# Variants of an antibody Fv against a Streptomyces PqqD family chaperone

The target is a lasso peptide biosynthesis PqqD family chaperone from Streptomyces.

Target sequence: MSLRMRGDVALCETEDALVLLDERTGRYFQVNRTGALILKELMAGSSVERVAANLARTYPVTLEEASHDVKRLLDQLTEEALVVS

Starting Fv, numbered sequentially along each chain: VH: EVQLLESGGGLVQPGGSLRLSCAASGFLIDDSGMSWVRQAPGKGLEWVSSIGELLSMPYYADSVKGRFTISRDNSKNTLYLQMNSLRAEDTAVYYCARKREPIPPSPSETWVWGQGTTVTVSS VL: QAVLTQPASLSASPGASASLTCTLRSGISVGSKYFYWYQQKPGSPPQYLLRYRSDSDKQQGSGVPSRFSGSKDASANAGILLISGLQSEDEADYYCMIERNKEQVFGGGTKLTVL

Predicted complex (target, then binder):
């Protein structure tokens, strides 16, 4: 049940950023540090709930606030057709 | 300490172009969602455009799609709004606003507004 | 039809309470939405007041007095900004906002007069 990127979406990690390149359209998307953490944990198979719990341990935020951000990133990736499942 | 300062407004003829700038200080501009919100004289607030921080996606109000482009330059810590094909109804004060989600935590407000820059489109 | 509707004006006496409504269009539920509230005085940019989704998920803006509070009225399909102990400096325009379909949607604003 891990999050899977579409096969023609390239991930490019630099020192300070993660960039998603949609090779089908030529569009690219910058992902900030928090977004990259969320994306990597979801791709490693963590549930939304587990990622949110990890964020809530790391930052002074509630589990509900963390869940909102994880779901927000998922919704954005889905709306832009960058993921499968 | 957290500040947003808009510039680039002015008087322009219909069909013209302007580029608005919003210089951010006290935070890194790619750590927060950013918005442009405008207010026509004597009218209410109208959302124009946003750009996300988790995934840097632009979004636009229907009234400006295809004419306006939001972007940011992280090396200059500056948000931009490129406005093309301007119309009389685009006349407004344009505010830059930061919407800070709590992750990552910020010591500042969830929402911060700039002072605004005035765009007048005169036929 | 407008997504959010606010009454154009509201008057209340000093020391009283004002209940400012922000009503969603039929077919859109208050549900689990965050209602954001802003105050704007003449000649000034808007200022953030608070956001409200539920009593366990709300945030007061920095420096915003506790006499400002948010709630929802499910039967009216509306977000509510309550201002208690009204003071003359509370006279301002008040805007609500929700996020919907990745867009920010503002209400038309309510002019609050403190008589």
């Amino acid at each position: 049940m891990s999050l899977r990127m579409r096969g023609d979406v390239a991930l490019c990690e630099t020192e300070d950023a993660l960039v998603l390149l949609d090779e089908r359209t030529g569009r690219y998307f910058q992902v900030n540090r928090t977004g990259a953490l969320i994306l990597k944990e979801l791709m490693a198979g963590s549930s939304v709930e587990r990622v949110a719990a990890n964020l809530a341990r790391t930052y002074p935020v509630t589990l509900e606030e963390a869940s909102h951000d994880v779901k927000r990133l998922l919704d954005q990736l889905t709306e832009e057709a960058l993921v499968v499942s | 300490e957290v500040q947003l300062l808009e510039s680039g407004g002015g008087l322009v003829q219909p069909g013209g172009s302007l580029r608005l700038s919003c210089a951010a200080s006290g935070f890194l501009i790619d750590d927060s969602g950013m918005s442009w919100v405008r207010q026509a004289p004597g009218k209410g607030l109208e959302w124009v455009s946003s750009i996300g921080e988790l995934l840097s996606m632009p979004y636009y109000a229907d009234s400006v799609k295809g004419r306006f482009t939001i972007s940011r330059d992280n090396s200059k810590n500056t948000l931009y709004l490129q406005m093309n094909s301007l119309r009389a109804e685009d006349t407004a004060v344009y505010y830059c606003a930061r919407k800070r989600e709590p992750i990552p935590p910020s010591p500042s407000e969830t929402w911060v507004w700039g002072q605004g820059t005035t765009v007048t489109v005169s036929s | 039809q407008a997504v959010l509707t606010q009454p154009a004006s509201l008057s209340a006496s000093p020391g009283a309470s004002a209940s400012l409504t922000c009503t969603l269009r039929s077919g859109i539920s208050v549900g689990s939405k965050y209602f954001y509230w802003y105050q704007q005085k003449p000649g000034s940019p808007p200022q953030y007041l608070l956001r409200y989704r539920s009593d366990s998920d709300k945030q007061q803006g920095s420096g915003v007095p506790s006499r400002f509070s948010g709630s929802k009225d499910a039967s009216a399909n509306a977000g509510i900004l309550l201002i208690s102990g009204l003071q003359s400096e509370d006279e301002a325009d008040y805007y609500c906002m929700i996020e919907r379909n990745k867009e920010q949607v503002f209400g038309g604003g309510t002019k609050l007069t403190v008589l």

All structures and binding effects described here come from computation rather than measurement.

1. Under VH E53→D/I103→H, predicted binding is far better than that of the starting design, and this variant becomes the running best. The shorter acid at VH 53 keeps the salt bridge with target R72 and the backbone hydrogen bond to target N32. In CDR-H3, VH 103 leaves a largely nonpolar patch around target Y59 and V61 to lie against target E65 and H68, which plausibly suit the more polar histidine. The contributions of the two replacements cannot be separated.

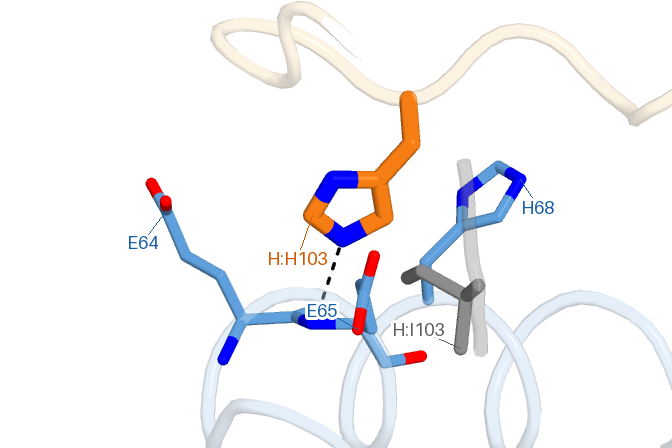
VH I103→H beside target E64, E65 and H68, with the old binder laid onto the new pose (old side chain gray, new one orange, target residues blue). In every panel, a dashed line is a polar contact in that particular model; a bond that most other predictions lack is treated as absent in the text.

2. Following VH L54→F/H103→V, the binder is expected to bind less tightly than the running best. The ring at VH 54, in CDR-H2, keeps the leucine's contacts and adds target G35 and Q76. VH V103, however, moves from target E65 and H68 to T34 and Y59, the pose shifts, and VH D30 loses its hold on target N32. These disturbances may outweigh the added packing.

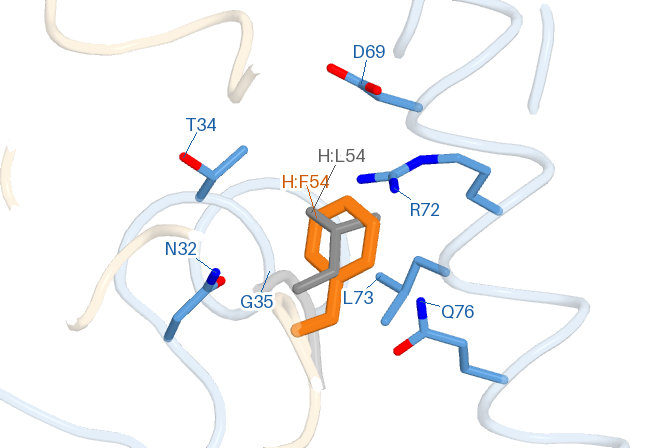
VH L54→F among target N32, T34, G35, D69, R72, L73 and Q76.

3. The binder bearing VH L54→N/H103→N falls far short of the running best in the predictions. No reliable pose emerges, so the new contacts are unknown. VH L54 normally rests among target T34, D69, R72 and L73, and a small polar amide is probably a poor substitute there, although VH N103 may also contribute.

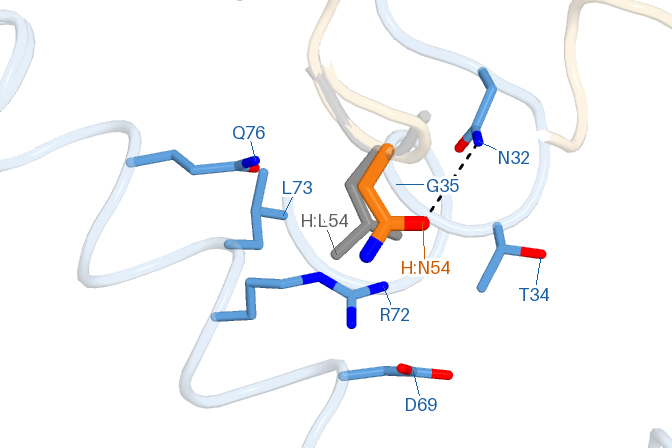
VH L54→N with target N32, T34, G35, D69, R72, L73 and Q76.

4. For the VH D31→N/L54→F/M57→I variant, the computed verdict is an improved binder, and all three replacements are carried forward. VH F54 extends to target G35, I38 and Q76, while neighbouring VH L55 gains target V31, L73 and L77. VH I57 lies against target F29 and E80, as methionine does, and VH N31 only grazes the surface. Fuller nonpolar packing by CDR-H2 is the likely benefit, which suggests that the loss in trial 2 involves VH V103.

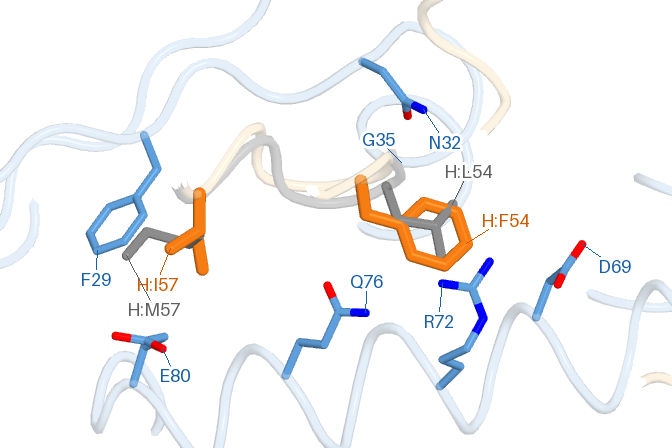
VH L54→F/M57→I with target F29, N32, G35, D69, R72, Q76 and E80.

5. Under VH N31→D, modelled binding is better, and the variant becomes the running best. Where asparagine merely brushes target N32 and T34, the restored aspartate in CDR-H1 forms a salt bridge with target R33. The two side chains are similar in size, so charge probably explains the gain.

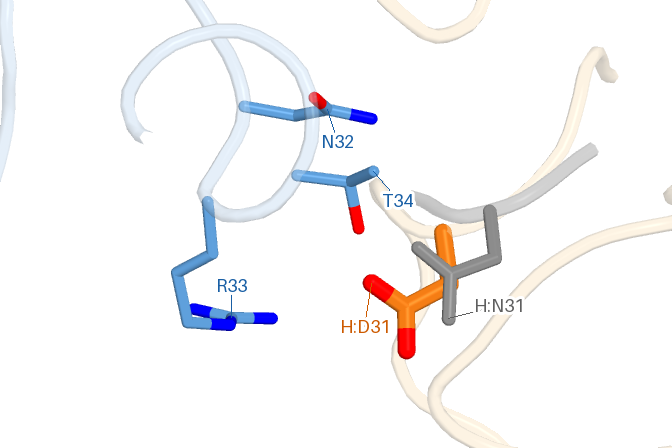
VH N31→D beside target N32, R33 and T34.

6. Following VH D53→E/I57→A/P107→S, the binder is predicted to bind far less tightly than the running best. VH E53 retains the links to target N32 and R72, and VH S107 gives up only a faint contact with target P60. VH A57 still meets target F29 but no longer reaches E80, and VH F54 loses target I38. Thinner packing by CDR-H2 is a plausible cause.

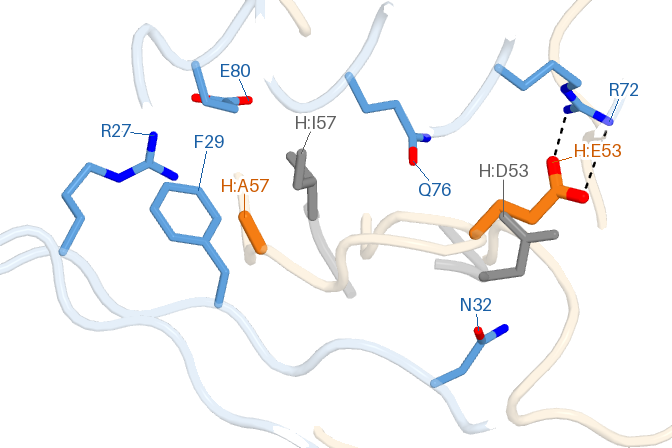
VH D53→E/I57→A with target R27, F29, N32, R72, Q76 and E80.

7. The binder bearing VH D30→S/I57→A and VL K102→R is computed to underperform the running best by a wide margin. VH S30 forfeits the salt bridge with target R33 and the backbone hydrogen bond to N32, while VH A57 again loses target E80. VL R102 switches the salt bridge from target E79 to E80 but approaches the like charge of target R27. The pose also shifts, and any of the replacements could contribute.

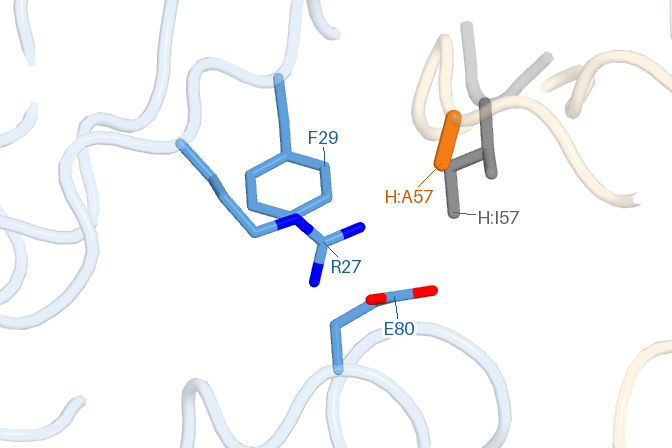
VH I57→A beside target R27, F29 and E80.

8. For the VH D53→Y variant, the predicted verdict is an impaired binder relative to the running best. The backbone hydrogen bond to target N32 survives, but neutral tyrosine cannot form the salt bridge with target R72, and VH F54 slips off target T34. An acid appears to serve this position better than a bulky ring.

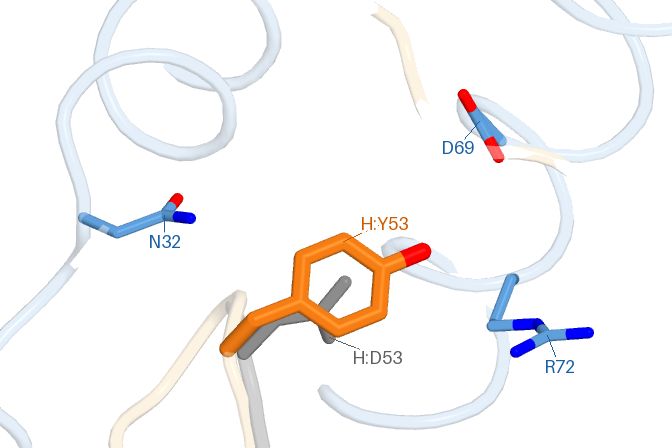
VH D53→Y beside target N32, D69 and R72.

9. Under VH F54→N, computed binding is far worse than that of the running best. Asparagine keeps the backbone pairing with target N32 and adds hydrogen bonds to target N32 and D69, yet it abandons the packing against target T34, I38, D69, R72 and L73. The new polar bonds apparently cannot repay the loss of a large nonpolar group set against the target's helices.

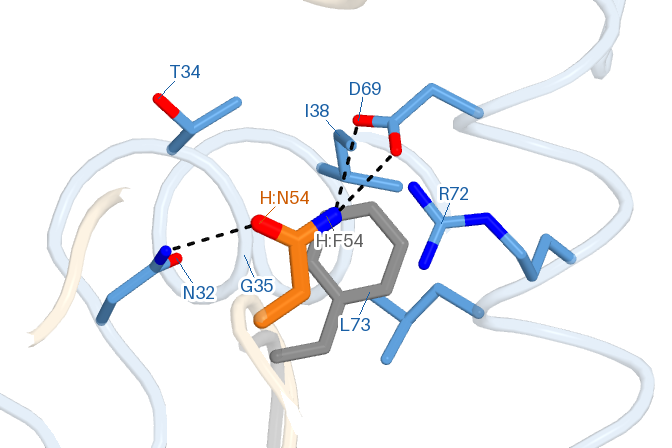
VH F54→N among target N32, T34, G35, I38, D69, R72 and L73.

10. Following VH D53→E/P102→T/P107→S, the binder is expected to bind less tightly than the running best. VH E53 keeps the salt bridge with target R72 but loses the backbone hydrogen bond to N32. Beside it, VH F54 loses target G35 and I38, and VH L55 loses target F29. Since VH 102 and VH 107 make little or no contact in either form, the longer acid may be unsettling CDR-H2, though removing prolines could also loosen CDR-H3.

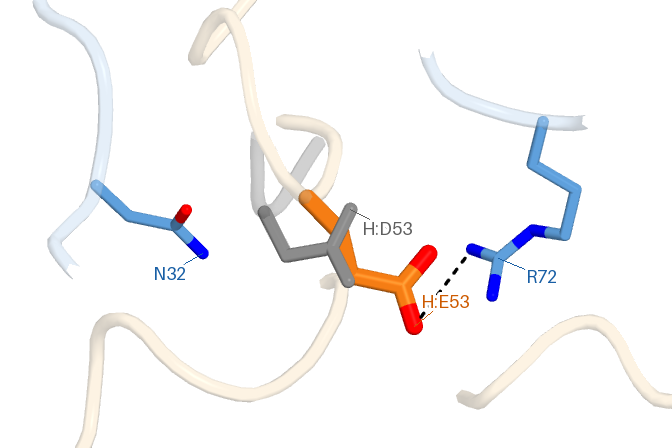
VH D53→E beside target N32 and R72.

11. The binder bearing VH D30→Q/D53→T/H103→V performs far below the running best in the predictions. VH Q30 loses the salt bridge with target R33, and VH T53 offers target R72 a hydrogen bond in place of another salt bridge. VH 103 touches the target only lightly before and after. Removing the acids that face these arginines is the likeliest explanation.

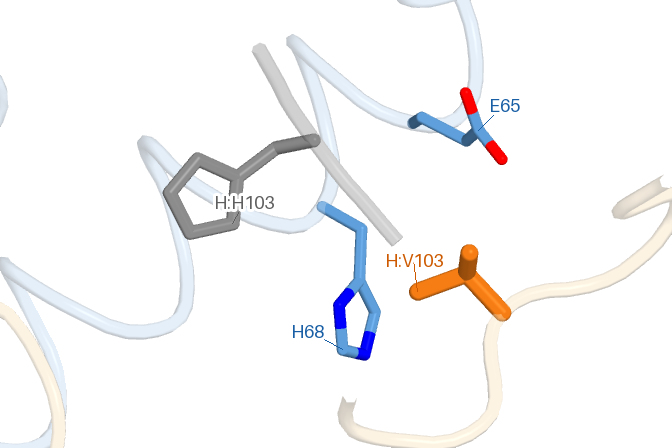
VH H103→V near target E65 and H68, with the old binder laid onto the new pose.

12. For the VH P102→N variant, the computed verdict is a roughly equivalent binder, and the running best is retained. Proline has no persistent target contact and asparagine only skims target H68, consistent with a position at the margin of the interface.

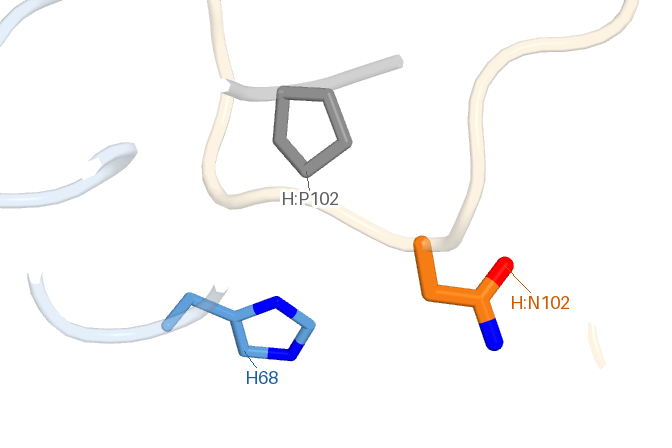
VH P102→N near target H68, with the old binder laid onto the new pose.

13. Under VH I57→K and VL E103→A, predicted binding is far worse than that of the running best. VH K57 gains a salt bridge with target E80 but leaves target F29, while VH D30 loses target N32 and VH L55 loses target V31. The charge pair seems a poor exchange for nonpolar packing. VL 103 has no lasting target contact in either form, although an indirect effect remains possible.

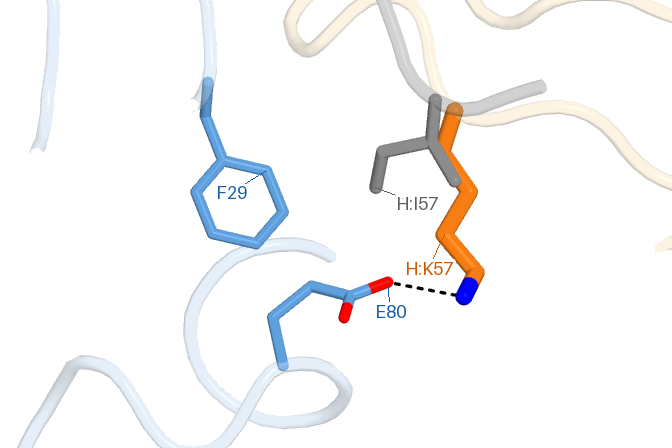
VH I57→K beside target F29 and E80.

14. Following VH I57→H, the binder is modelled as binding far less tightly than the running best. Histidine stays against target F29 and hydrogen bonds to target R27, but loses E80. VH L55 also comes away from target F29, V31 and L73. Despite new contacts with target Q76, the polar ring thus seems to disrupt the packing around it.

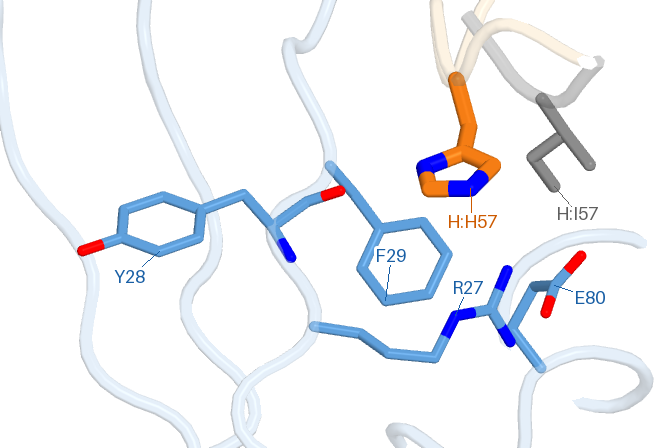
VH I57→H beside target R27, Y28, F29 and E80.

15. The binder bearing VH F54→P/I57→V is predicted to underperform the running best severely. VH V57 preserves the contacts with target F29 and E80. VH P54 keeps the backbone pairing with target N32 but loses T34, I38 and D69, and its neighbours VH D53 and VH L55 also shed contacts. The small, rigid proline is the more probable cause, although the trial does not isolate it.

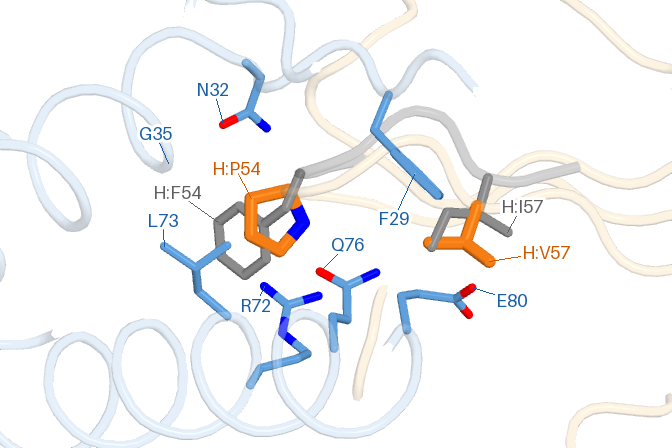
VH F54→P/I57→V with target F29, N32, G35, R72, L73, Q76 and E80.

16. For the VH L55→Q/P104→N/P107→F variant, the predicted verdict is a greatly impaired binder relative to the running best. Its pose is too uncertain for contacts to be assigned. In the running best, VH L55 sits against target F29, V31, L73, Q76 and L77, whereas the prolines only graze target V61 and P60. Glutamine would plausibly suit the leucine's hydrophobic site poorly, but the CDR-H3 replacements may matter too.

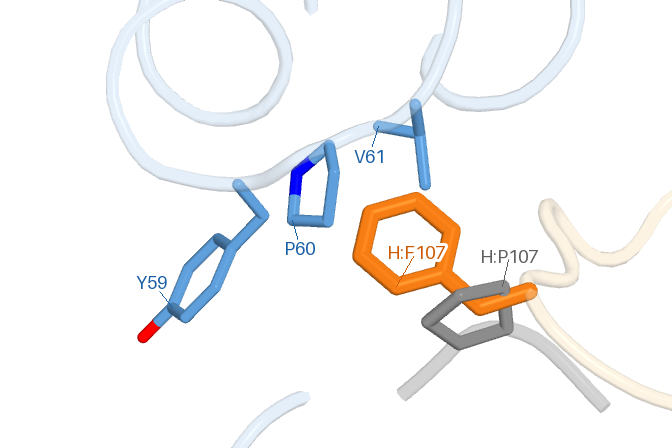
VH P107→F near target Y59, P60 and V61, with the variant laid onto the earlier design's pose.

17. Under VH P102→V, computed binding is essentially unaffected, and the running best stands. Valine rests against target E65, whereas proline has no lasting contact. As in trial 12, an added contact at this position brings no evident benefit.

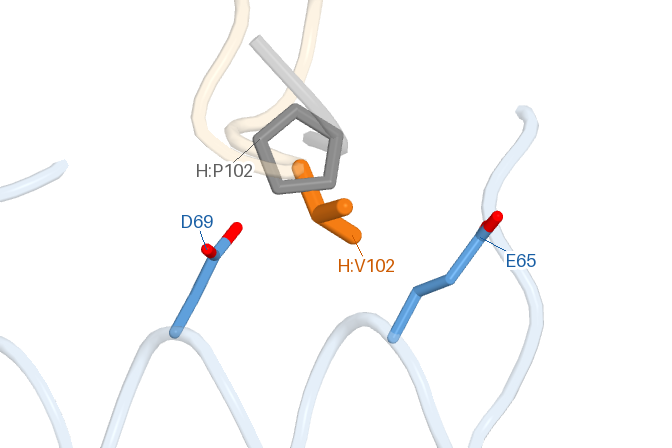
VH P102→V beside target E65 and D69.

The best design overall is that of trial 5. It differs from the start by VH E53→D/L54→F/M57→I/I103→H and is predicted to bind far better, with a confidently modelled interface.

Final sequence: VH: EVQLLESGGGLVQPGGSLRLSCAASGFLIDDSGMSWVRQAPGKGLEWVSSIGDFLSIPYYADSVKGRFTISRDNSKNTLYLQMNSLRAEDTAVYYCARKREPHPPSPSETWVWGQGTTVTVSS VL: QAVLTQPASLSASPGASASLTCTLRSGISVGSKYFYWYQQKPGSPPQYLLRYRSDSDKQQGSGVPSRFSGSKDASANAGILLISGLQSEDEADYYCMIERNKEQVFGGGTKLTVL

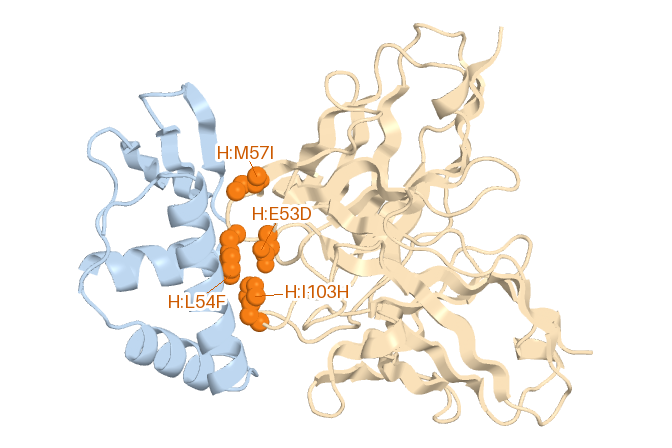
The whole final complex, with the target pale blue, the binder pale orange and the side chains that differ from the start as orange spheres.

Against this target, the predictions favor a nonpolar CDR-H2 core flanked by acids. VH 54 is best filled by a large hydrophobic side chain, here phenylalanine, reaching target G35, I38 and L73 while its backbone pairs with target N32. Leucine at VH 55 covers target F29, V31, L73 and L77, and isoleucine at VH 57 lies against target F29 and E80. Aspartates at VH 30 and VH 31 meet target R33, and aspartate at VH 53, apparently preferred to glutamate, meets target R72. VH S56 bonds to target Q30 and VL K102 pairs with target E79, though neither is tested alone, nor are VH D30, VH L55 and VH H103.

The predictions disfavor small or polar residues in the core, even when they add a hydrogen bond or salt bridge, and disfavor neutralizing the acids that face the target's arginines. VH 102, at the margin, accepts asparagine or valine with little predicted effect.